# Fitting an antibody to a cupin barrel

How can a binder satisfy charged and oily side chains that lie close together? The target, a Cupin 2 conserved barrel domain protein from Cyanophyceae, offers arginines, histidines and carboxylates alongside nonpolar groups. Covering nonpolar surface is generally favorable, but a polar group cut off from water needs a new partner.

Target sequence: MVATLASPPTTSIHLPDLIQYPASGVYSRILARDAVCRSSLFCLTAGTEIDKHTAPHNATIHIVEGAGKLTFQNEARFLEAGRFITVPAQIPYAIKALSNMTFVLTHSVNI

Starting antibody Fv: VH: QVQLVESGPEMRKPGESLKISCKTSGYSFTSYAIAWVRQLPGKGLQWMGIIEPGKEVMRYHPSVQGHVTMSTDSSLTTAYLQWSSLKASDTGIYYCARRIGEDTNGDYLASWGQGTLVTVSS VL: DIQLTQSPDSLAVSLGERATINCKSSQSLYDPPVQKNALAWYQHKSGQPPKLLFFWASTRASGVSDRFSGSGSGTDFTLTIDNLQAEDVALYYCQHSYNFSSNFGQGTKLEIK

Predicted starting complex, target first:
Amino acid sequence: MVATLASPPTTSIHLPDLIQYPASGVYSRILARDAVCRSSLFCLTAGTEIDKHTAPHNATIHIVEGAGKLTFQNEARFLEAGRFITVPAQIPYAIKALSNMTFVLTHSVNI
Amino acid sequence: QVQLVESGPEMRKPGESLKISCKTSGYSFTSYAIAWVRQLPGKGLQWMGIIEPGKEVMRYHPSVQGHVTMSTDSSLTTAYLQWSSLKASDTGIYYCARRIGEDTNGDYLASWGQGTLVTVSS
Amino acid sequence: DIQLTQSPDSLAVSLGERATINCKSSQSLYDPPVQKNALAWYQHKSGQPPKLLFFWASTRASGVSDRFSGSGSGTDFTLTIDNLQAEDVALYYCQHSYNFSSNFGQGTKLEIK
Repeated sequence: MVATLASPPTTSIHLPDLIQYPASGVYSRILARDAVCRSSLFCLTAGTEIDKHTAPHNATIHIVEGAGKLTFQNEARFLEAGRFITVPAQIPYAIKALSNMTFVLTHSVNI
Repeated sequence: QVQLVESGPEMRKPGESLKISCKTSGYSFTSYAIAWVRQLPGKGLQWMGIIEPGKEVMRYHPSVQGHVTMSTDSSLTTAYLQWSSLKASDTGIYYCARRIGEDTNGDYLASWGQGTLVTVSS
Repeated sequence: DIQLTQSPDSLAVSLGERATINCKSSQSLYDPPVQKNALAWYQHKSGQPPKLLFFWASTRASGVSDRFSGSGSGTDFTLTIDNLQAEDVALYYCQHSYNFSSNFGQGTKLEIK
């Protein structure tokens, strides 16, 4: 029996290498996943909107590049590279890409 | 070729323990989640849960939470489903299945074992 | 909890005709960020394990005949089997995989009329 478990396998991903913008809409891919956690890369072509919606679990959004708008509880926030946003479960939000914009979205199931 | 081979039929009495197995081959075991799905007599398919091999991260369907335990052994490329105390209502066919290879945000099951019949009666 | 209700519970269709099976979800399965519906279809023949037919509602799985099609969005989904063949006799299930959760519908039994 293993007395001390090794850390899970790690991956190192250089996100700019994965960025792709479709002619219109969203390109997405999974960066990491398991039964309780998913991290995905989303590349939104300028003008793309992710309509107002909710999720049952807390999420984080990390803007990798580009500019956009987050609408959250009737307020708009400017999005730019380096922004880290927490989105509480059940709280509606919407995203609009003002330029080509890429972000990482992570969902996790809390205990 | 991806293959999941389950252990043979089991007969038990209520209150007994049981561990059934799902031996995999033809792919990288730790790269894909394994789900368990059962079919009880006269019922349809019922999702039981899903486990990430190697990480041993799992999520149970509420109907079986606390009643069964899922586990894996990466050295044997095998997934397990275990009861510490069987009930007569556990009688049914138990399938293991591997998640599809496509990058999706959901868990859809493309490669299935042949099913293990578990019979629990006095 | 997301519940899936299939209709009809059973149907009999003549060889060569079209079979239509519906699945209704208690809430929307559309995932706006990925722009896909978290719904799959399976065929389960007696004595065999289930077989994946579609995921994302309409994306055909490998090895599935083009006589089958999946459609729908939101809460309403349809599996259609054209030119029904004897080998299509089976139970059919929808399954959701929405936000780390999953359930199957109760199943639909398809028979030859």

Residues are numbered sequentially along each chain, not by an antibody convention. All structures here are computed, so read every effect on binding as a prediction rather than a measurement.

## Light CDR1 and heavy CDR3

Q: What does light V34I do to the starting design?

A: The swap is predicted to be tolerated, with no real change. Light V34, in CDR1, rests against target F42, and isoleucine does the same, while heavy R59 loses touch with target V109. The extra carbon finds no new partner, and the starting design remains the running best.

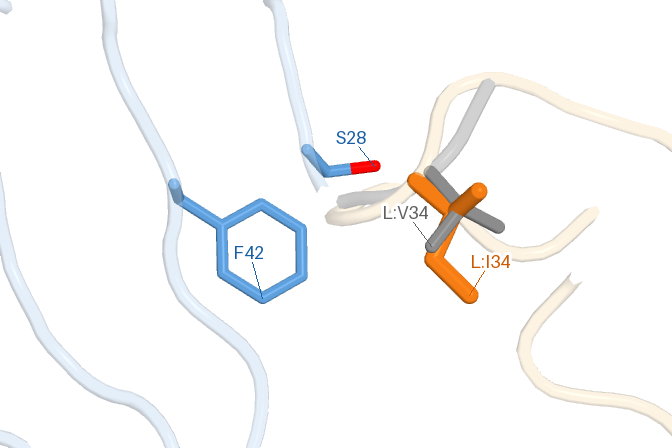
Light V34I near target S28 and F42, with the old side chain gray, the new one orange and target residues blue. Throughout, dashed lines are the polar contacts of just the one model drawn; a bond that most other predictions lack is treated as absent in the text.

Q: How does heavy G106S, in CDR3, fare?

A: It is predicted to be damaging. The glycine only grazes target R33 and R38, and with serine the antibody cannot be placed reliably on the target. Glycine may allow a close approach or backbone shape that this version of the interface needs. It stays.

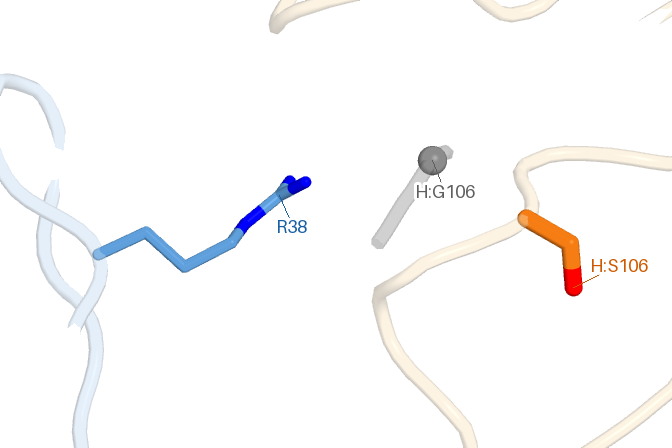
Heavy G106S beside target R38.

Q: What about the neighboring swap, heavy N105R?

A: The prediction is a damaging effect, so asparagine is kept. Heavy N105 hydrogen-bonds through its backbone to target R38, whereas the variant has no dependable binding arrangement. A long, positive side chain is plausibly unwelcome near target R33 and R38.

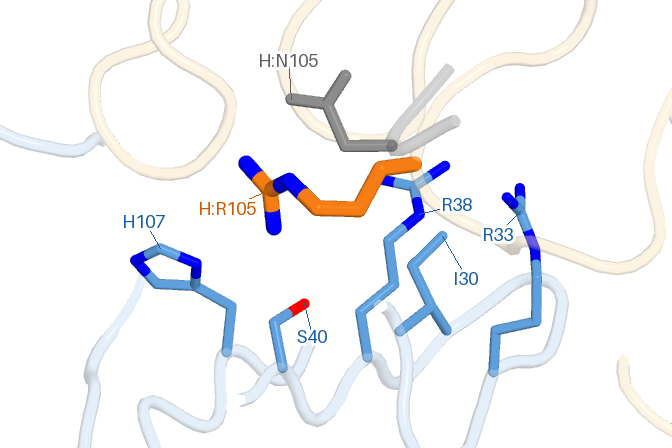
Heavy N105R laid onto the earlier design's pose, among target I30, R33, R38, S40 and H107.

## Light CDR3 and CDR1

Q: What happens when light S97D puts an acid in CDR3?

A: This is predicted to be strongly advantageous, and it gives a new running best. Neither serine nor aspartate holds a steady target contact here. The antibody shifts, losing the contacts of heavy E52 with target D34, heavy K55 with the target R33 backbone, and heavy R59 with target V109. Negative charge may suit the site's arginines, but the contacts do not explain the gain.

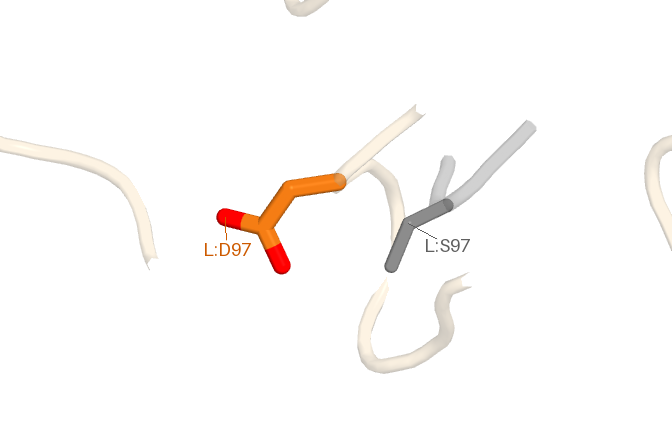
Light S97D, with no target residue close enough to be drawn.

Q: How does the design respond to light P32G?

A: The swap is predicted to be advantageous and is carried forward. The CDR1 proline lies against target H53, while glycine only brushes target I50 and H53. Elsewhere, heavy D103 gains a backbone-to-backbone hydrogen bond with target I30. Removing the rigid ring may let the loops settle better, at the cost of some local packing.

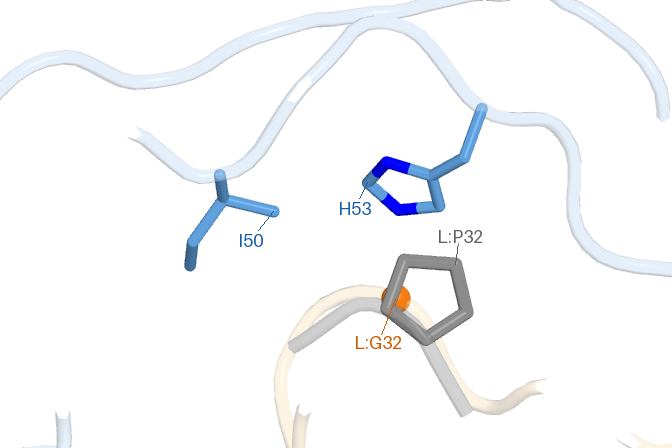
Light P32G near target I50 and H53.

Q: What follows from light N99D, in CDR3?

A: It is predicted to be severely damaging and is set aside. Asparagine sits against target P56, but aspartate only skims target H57. Heavy D103 also loses its packing with target R29 and its backbone bond to target I30, and heavy N105 loses a hydrogen bond to target S28. The two side chains are similar in size, so altered charge or hydrogen bonding is the likelier cause.

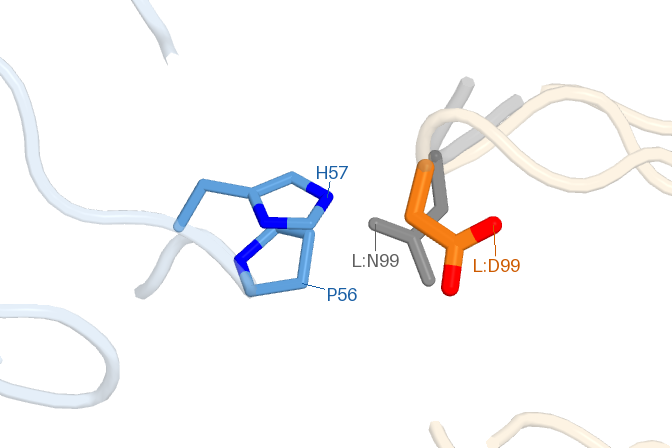
Light N99D beside target P56 and H57.

## The base of heavy CDR3 and the light loops

Q: What is the effect of heavy A110D?

A: A severely damaging effect is predicted, and alanine stays. Neither residue keeps contact with the target from this position at the base of CDR3, yet the antibody moves. The backbone bond to target I30 passes from heavy D103 to heavy E102, and heavy D103 trades its salt bridge with target R29 for a hydrogen bond to target S28. Heavy R99 also approaches the like-charged target R38. The swap may act indirectly, by changing how the loop is supported.

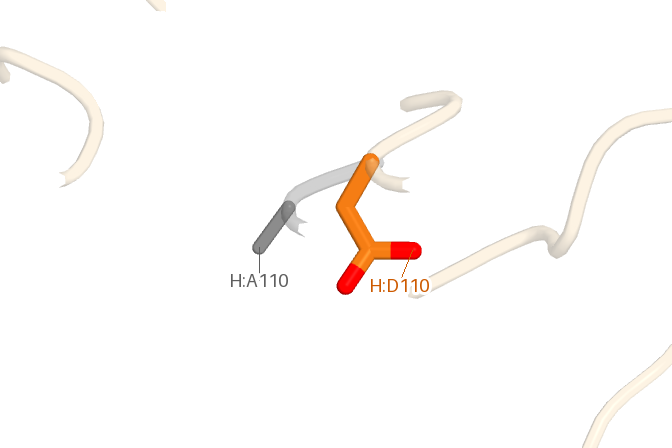
Heavy A110D, with no target residue near enough to be drawn.

Q: How does light V34E compare with the running best?

A: It is predicted to be highly damaging and is dropped. Valine lies against target F42, whereas the glutamate variant yields no trustworthy placement. Since isoleucine is tolerated, the aromatic ring seems to favor a nonpolar neighbor over a carboxylate.

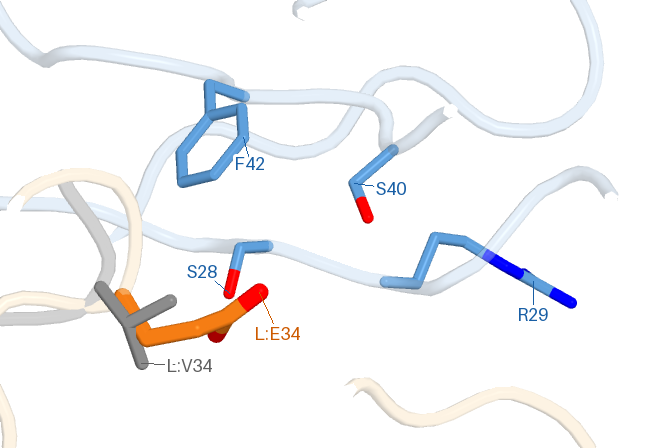
Light V34E laid onto the earlier design's pose, near target S28, R29, S40 and F42.

Q: What comes of heavy Y108F + light N99D?

A: Together they are predicted to be damaging, so the running best stands. Heavy position 108, in CDR3, has no steady target contact with or without its hydroxyl. Light D99 keeps asparagine's contact with target P56 and adds packing and a hydrogen bond with target H57, while heavy R59 reaches target A35. These added contacts do not explain the setback, and heavy Y108F is not tested alone.

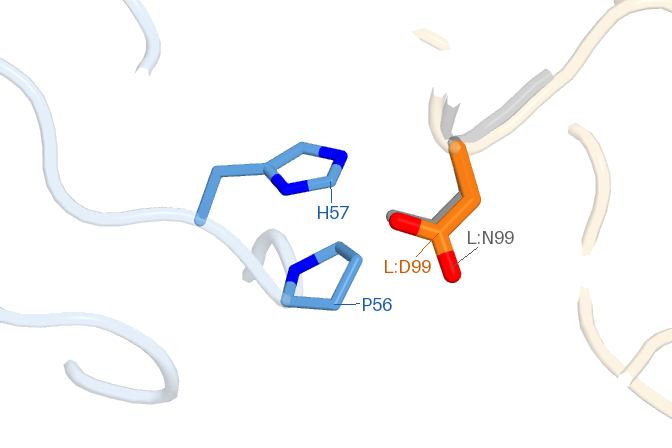
Light N99D with target P56 and H57.

Q: And what comes of light D31Y + N99D?

A: This pair is predicted to be advantageous, and both swaps join the running best. Light D31, in CDR1, has no steady partner, but tyrosine lies against target R38 and H107 and hydrogen-bonds to the histidine. Light position 99 leaves target P56 and only grazes target R33, H57 and V109.

The antibody shifts, bringing heavy R59 against target R33, D34 and A35. Heavy R99 escapes the like charge of target R33, although heavy D103 loses its salt bridge with target R29. Because light N99D alone is damaging on the same background, the tyrosine probably drives the gain, offering both a flat ring and a hydroxyl. Whether it needs light D99 is untested.

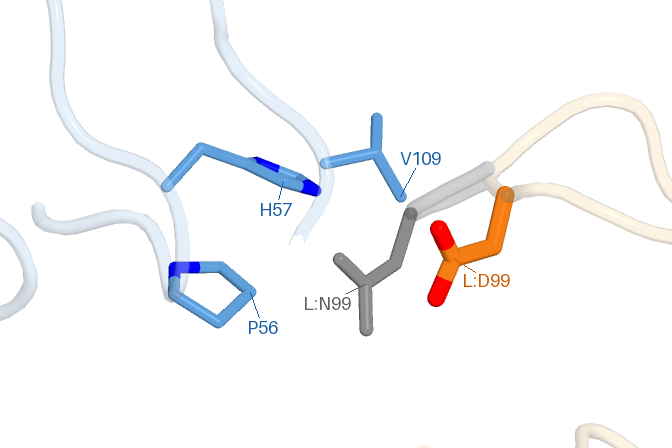
Light N99D near target P56, H57 and V109.

## Heavy CDR3 and light CDR1 against the strands

Q: What does heavy G106S do on this background?

A: Here it is predicted to be tolerated, leaving the design about level, and glycine is retained. Glycine lightly touches target I30, R33 and R38, and serine still brushes I30 and R38. Heavy E102 gains a salt bridge with target R29, light F100 replaces light Y98 against target H57, and light P33 loses target H107. The contrast with the earlier trial suggests that serine's cost depends on the surrounding interface.

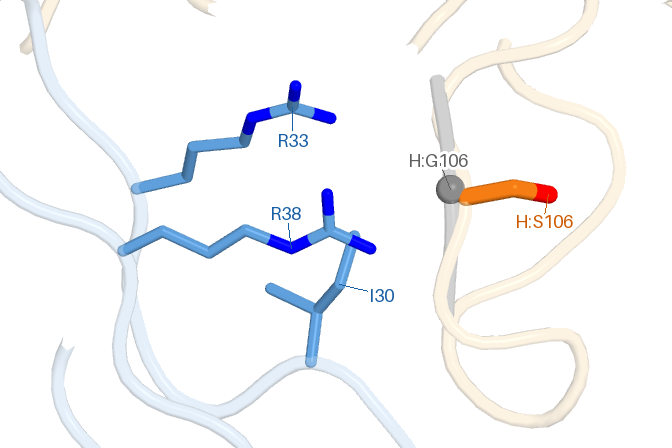
Heavy G106S near target I30, R33 and R38.

Q: What does light V34E do on this background?

A: It is again predicted to be highly damaging, and valine stays. Glutamate keeps the contact with target F42 and adds a hydrogen bond to target S28. However, heavy R99 and E102 lose their hold on target I30, and heavy D107 no longer packs against target R33. The new hydrogen bond probably cannot repay the cost of stripping water from a charge beside a nonpolar ring.

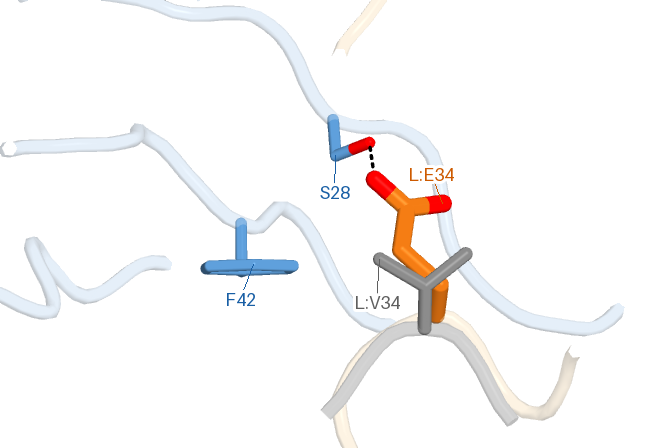
Light V34E beside target S28 and F42.

Q: How does light P33L play out?

A: The swap is predicted to be severely damaging and is not kept. Proline nestles among target F42, H53, L105 and H107. Leucine gives up H107 and reaches target I50 and Y93. The antibody shifts, with light F100 gaining target H57, H107 and S108, while heavy R59 loses target R33 and D34 and heavy R99 loses target I30. Both residues are nonpolar, so proline's compact shape or rigidity is probably what suits this spot.

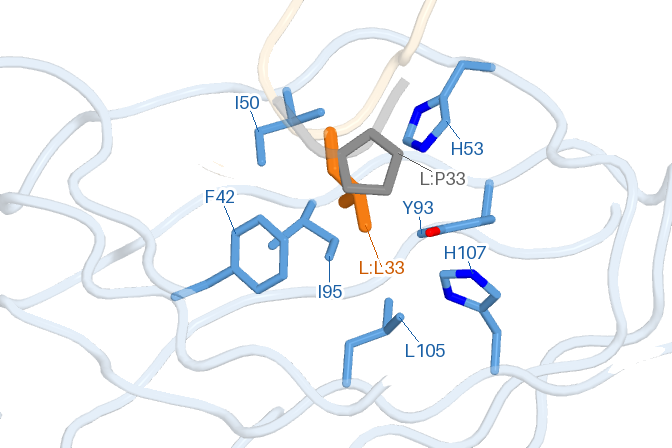
Light P33L among target F42, I50, H53, Y93, I95, L105 and H107.

## Heavy CDR2 and both CDR3 loops

Q: What happens with heavy G54I + light D97Q?

A: The combination is predicted to be strongly damaging, and neither swap is adopted. Heavy G54, in CDR2, grazes target P9, while isoleucine finds no steady partner. In the running best, light D97 now forms a salt bridge and a backbone hydrogen bond with target R33. Glutamine hydrogen-bonds to target R33 and, through its backbone, to target R38, but cannot pair charges.

Heavy R59 gains a bond to the target R33 backbone, while heavy CDR3 loses contacts with target I30 and R33. The missing salt bridge is a plausible cause, but this trial cannot separate it from the loss of the glycine.

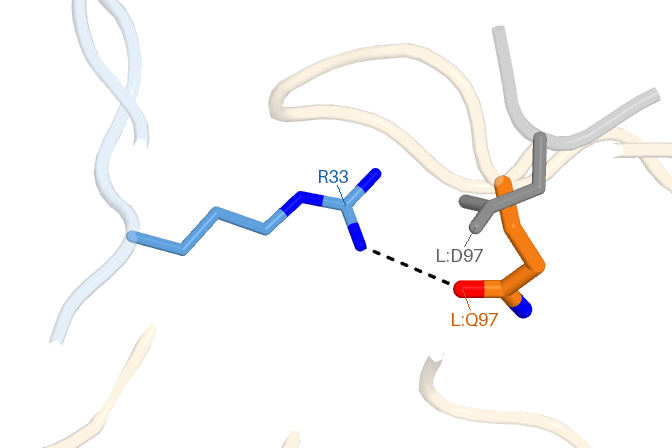
Light D97Q beside target R33.

Q: What is the result of heavy D103S?

A: A severely damaging result is predicted, so aspartate remains. In the running best it rests against target Y27, and with serine no reliable complex emerges. Its earlier salt bridge with target R29 is already gone, so packing, loop shape or longer-range attraction may be what matters.

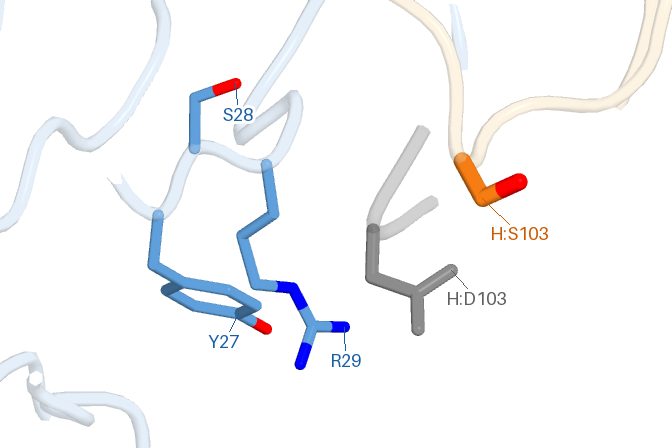
Heavy D103S near target Y27, S28 and R29.

Q: How does light Y98R fare?

A: It is predicted to be highly damaging, and tyrosine is kept. The CDR3 tyrosine covers target P56 and H57, whereas arginine retains only P56. Light F100 picks up target H57 and S108, but heavy R99 and E102 let go of target I30, and heavy D107 loses its packing with target R33. An aromatic ring seems to fit this target loop better than a flexible, positive chain.

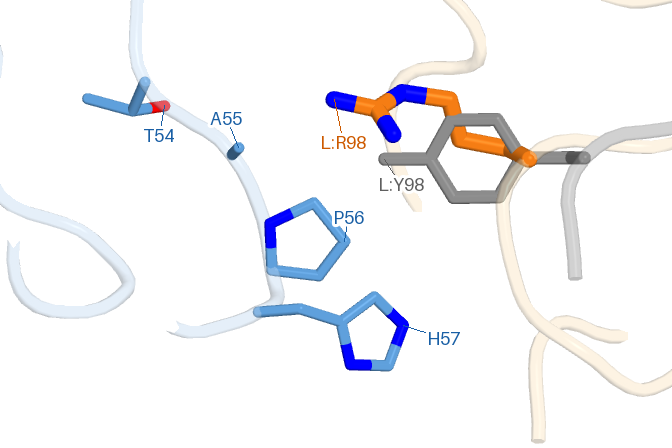
Light Y98R near target T54, A55, P56 and H57.

## The whole interface

The best design overall carries light D31Y + P32G + S97D + N99D, with the heavy chain unchanged. Together these swaps are predicted to be strongly advantageous over the start, and the interface is modelled with confidence.

Final sequence: VH: QVQLVESGPEMRKPGESLKISCKTSGYSFTSYAIAWVRQLPGKGLQWMGIIEPGKEVMRYHPSVQGHVTMSTDSSLTTAYLQWSSLKASDTGIYYCARRIGEDTNGDYLASWGQGTLVTVSS VL: DIQLTQSPDSLAVSLGERATINCKSSQSLYYGPVQKNALAWYQHKSGQPPKLLFFWASTRASGVSDRFSGSGSGTDFTLTIDNLQAEDVALYYCQHDYDFSSNFGQGTKLEIK

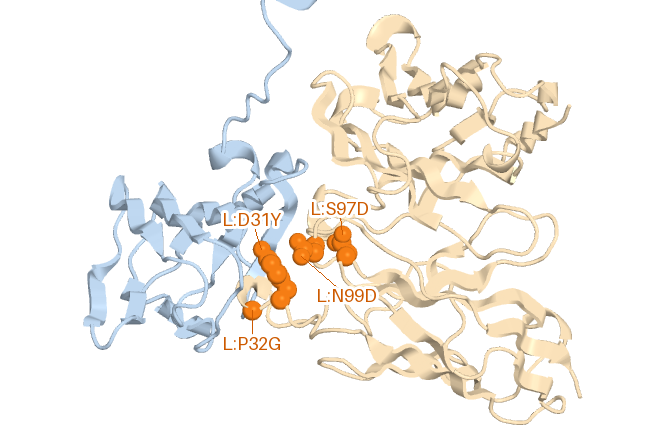
The final complex, with the target pale blue, the binder pale orange and side chains that differ from the start as orange spheres.

Around target R33, the predictions favor acidic partners, with light D97 and heavy D107 forming salt bridges. Along the target strand from Y27 to I30, they favor keeping heavy CDR3 as it is, with D103 against target Y27, N105 bonded to target S28 and S40, and R99 and the E102 backbone holding target I30.

Around target F42 and the histidines, they favor nonpolar and aromatic side chains from the light chain: proline at 33, valine or isoleucine at 34, and tyrosines at 31 and 98. Glycine is preferred to proline at light 32, while light D99 appears in an improved design only alongside light Y31.

They disfavor an acid at light 34 or heavy 110, arginine at heavy 105 or light 98, leucine at light 33 and serine at heavy 103. A new local contact is not enough, since several swaps that add one also loosen heavy CDR3's modelled hold on the target.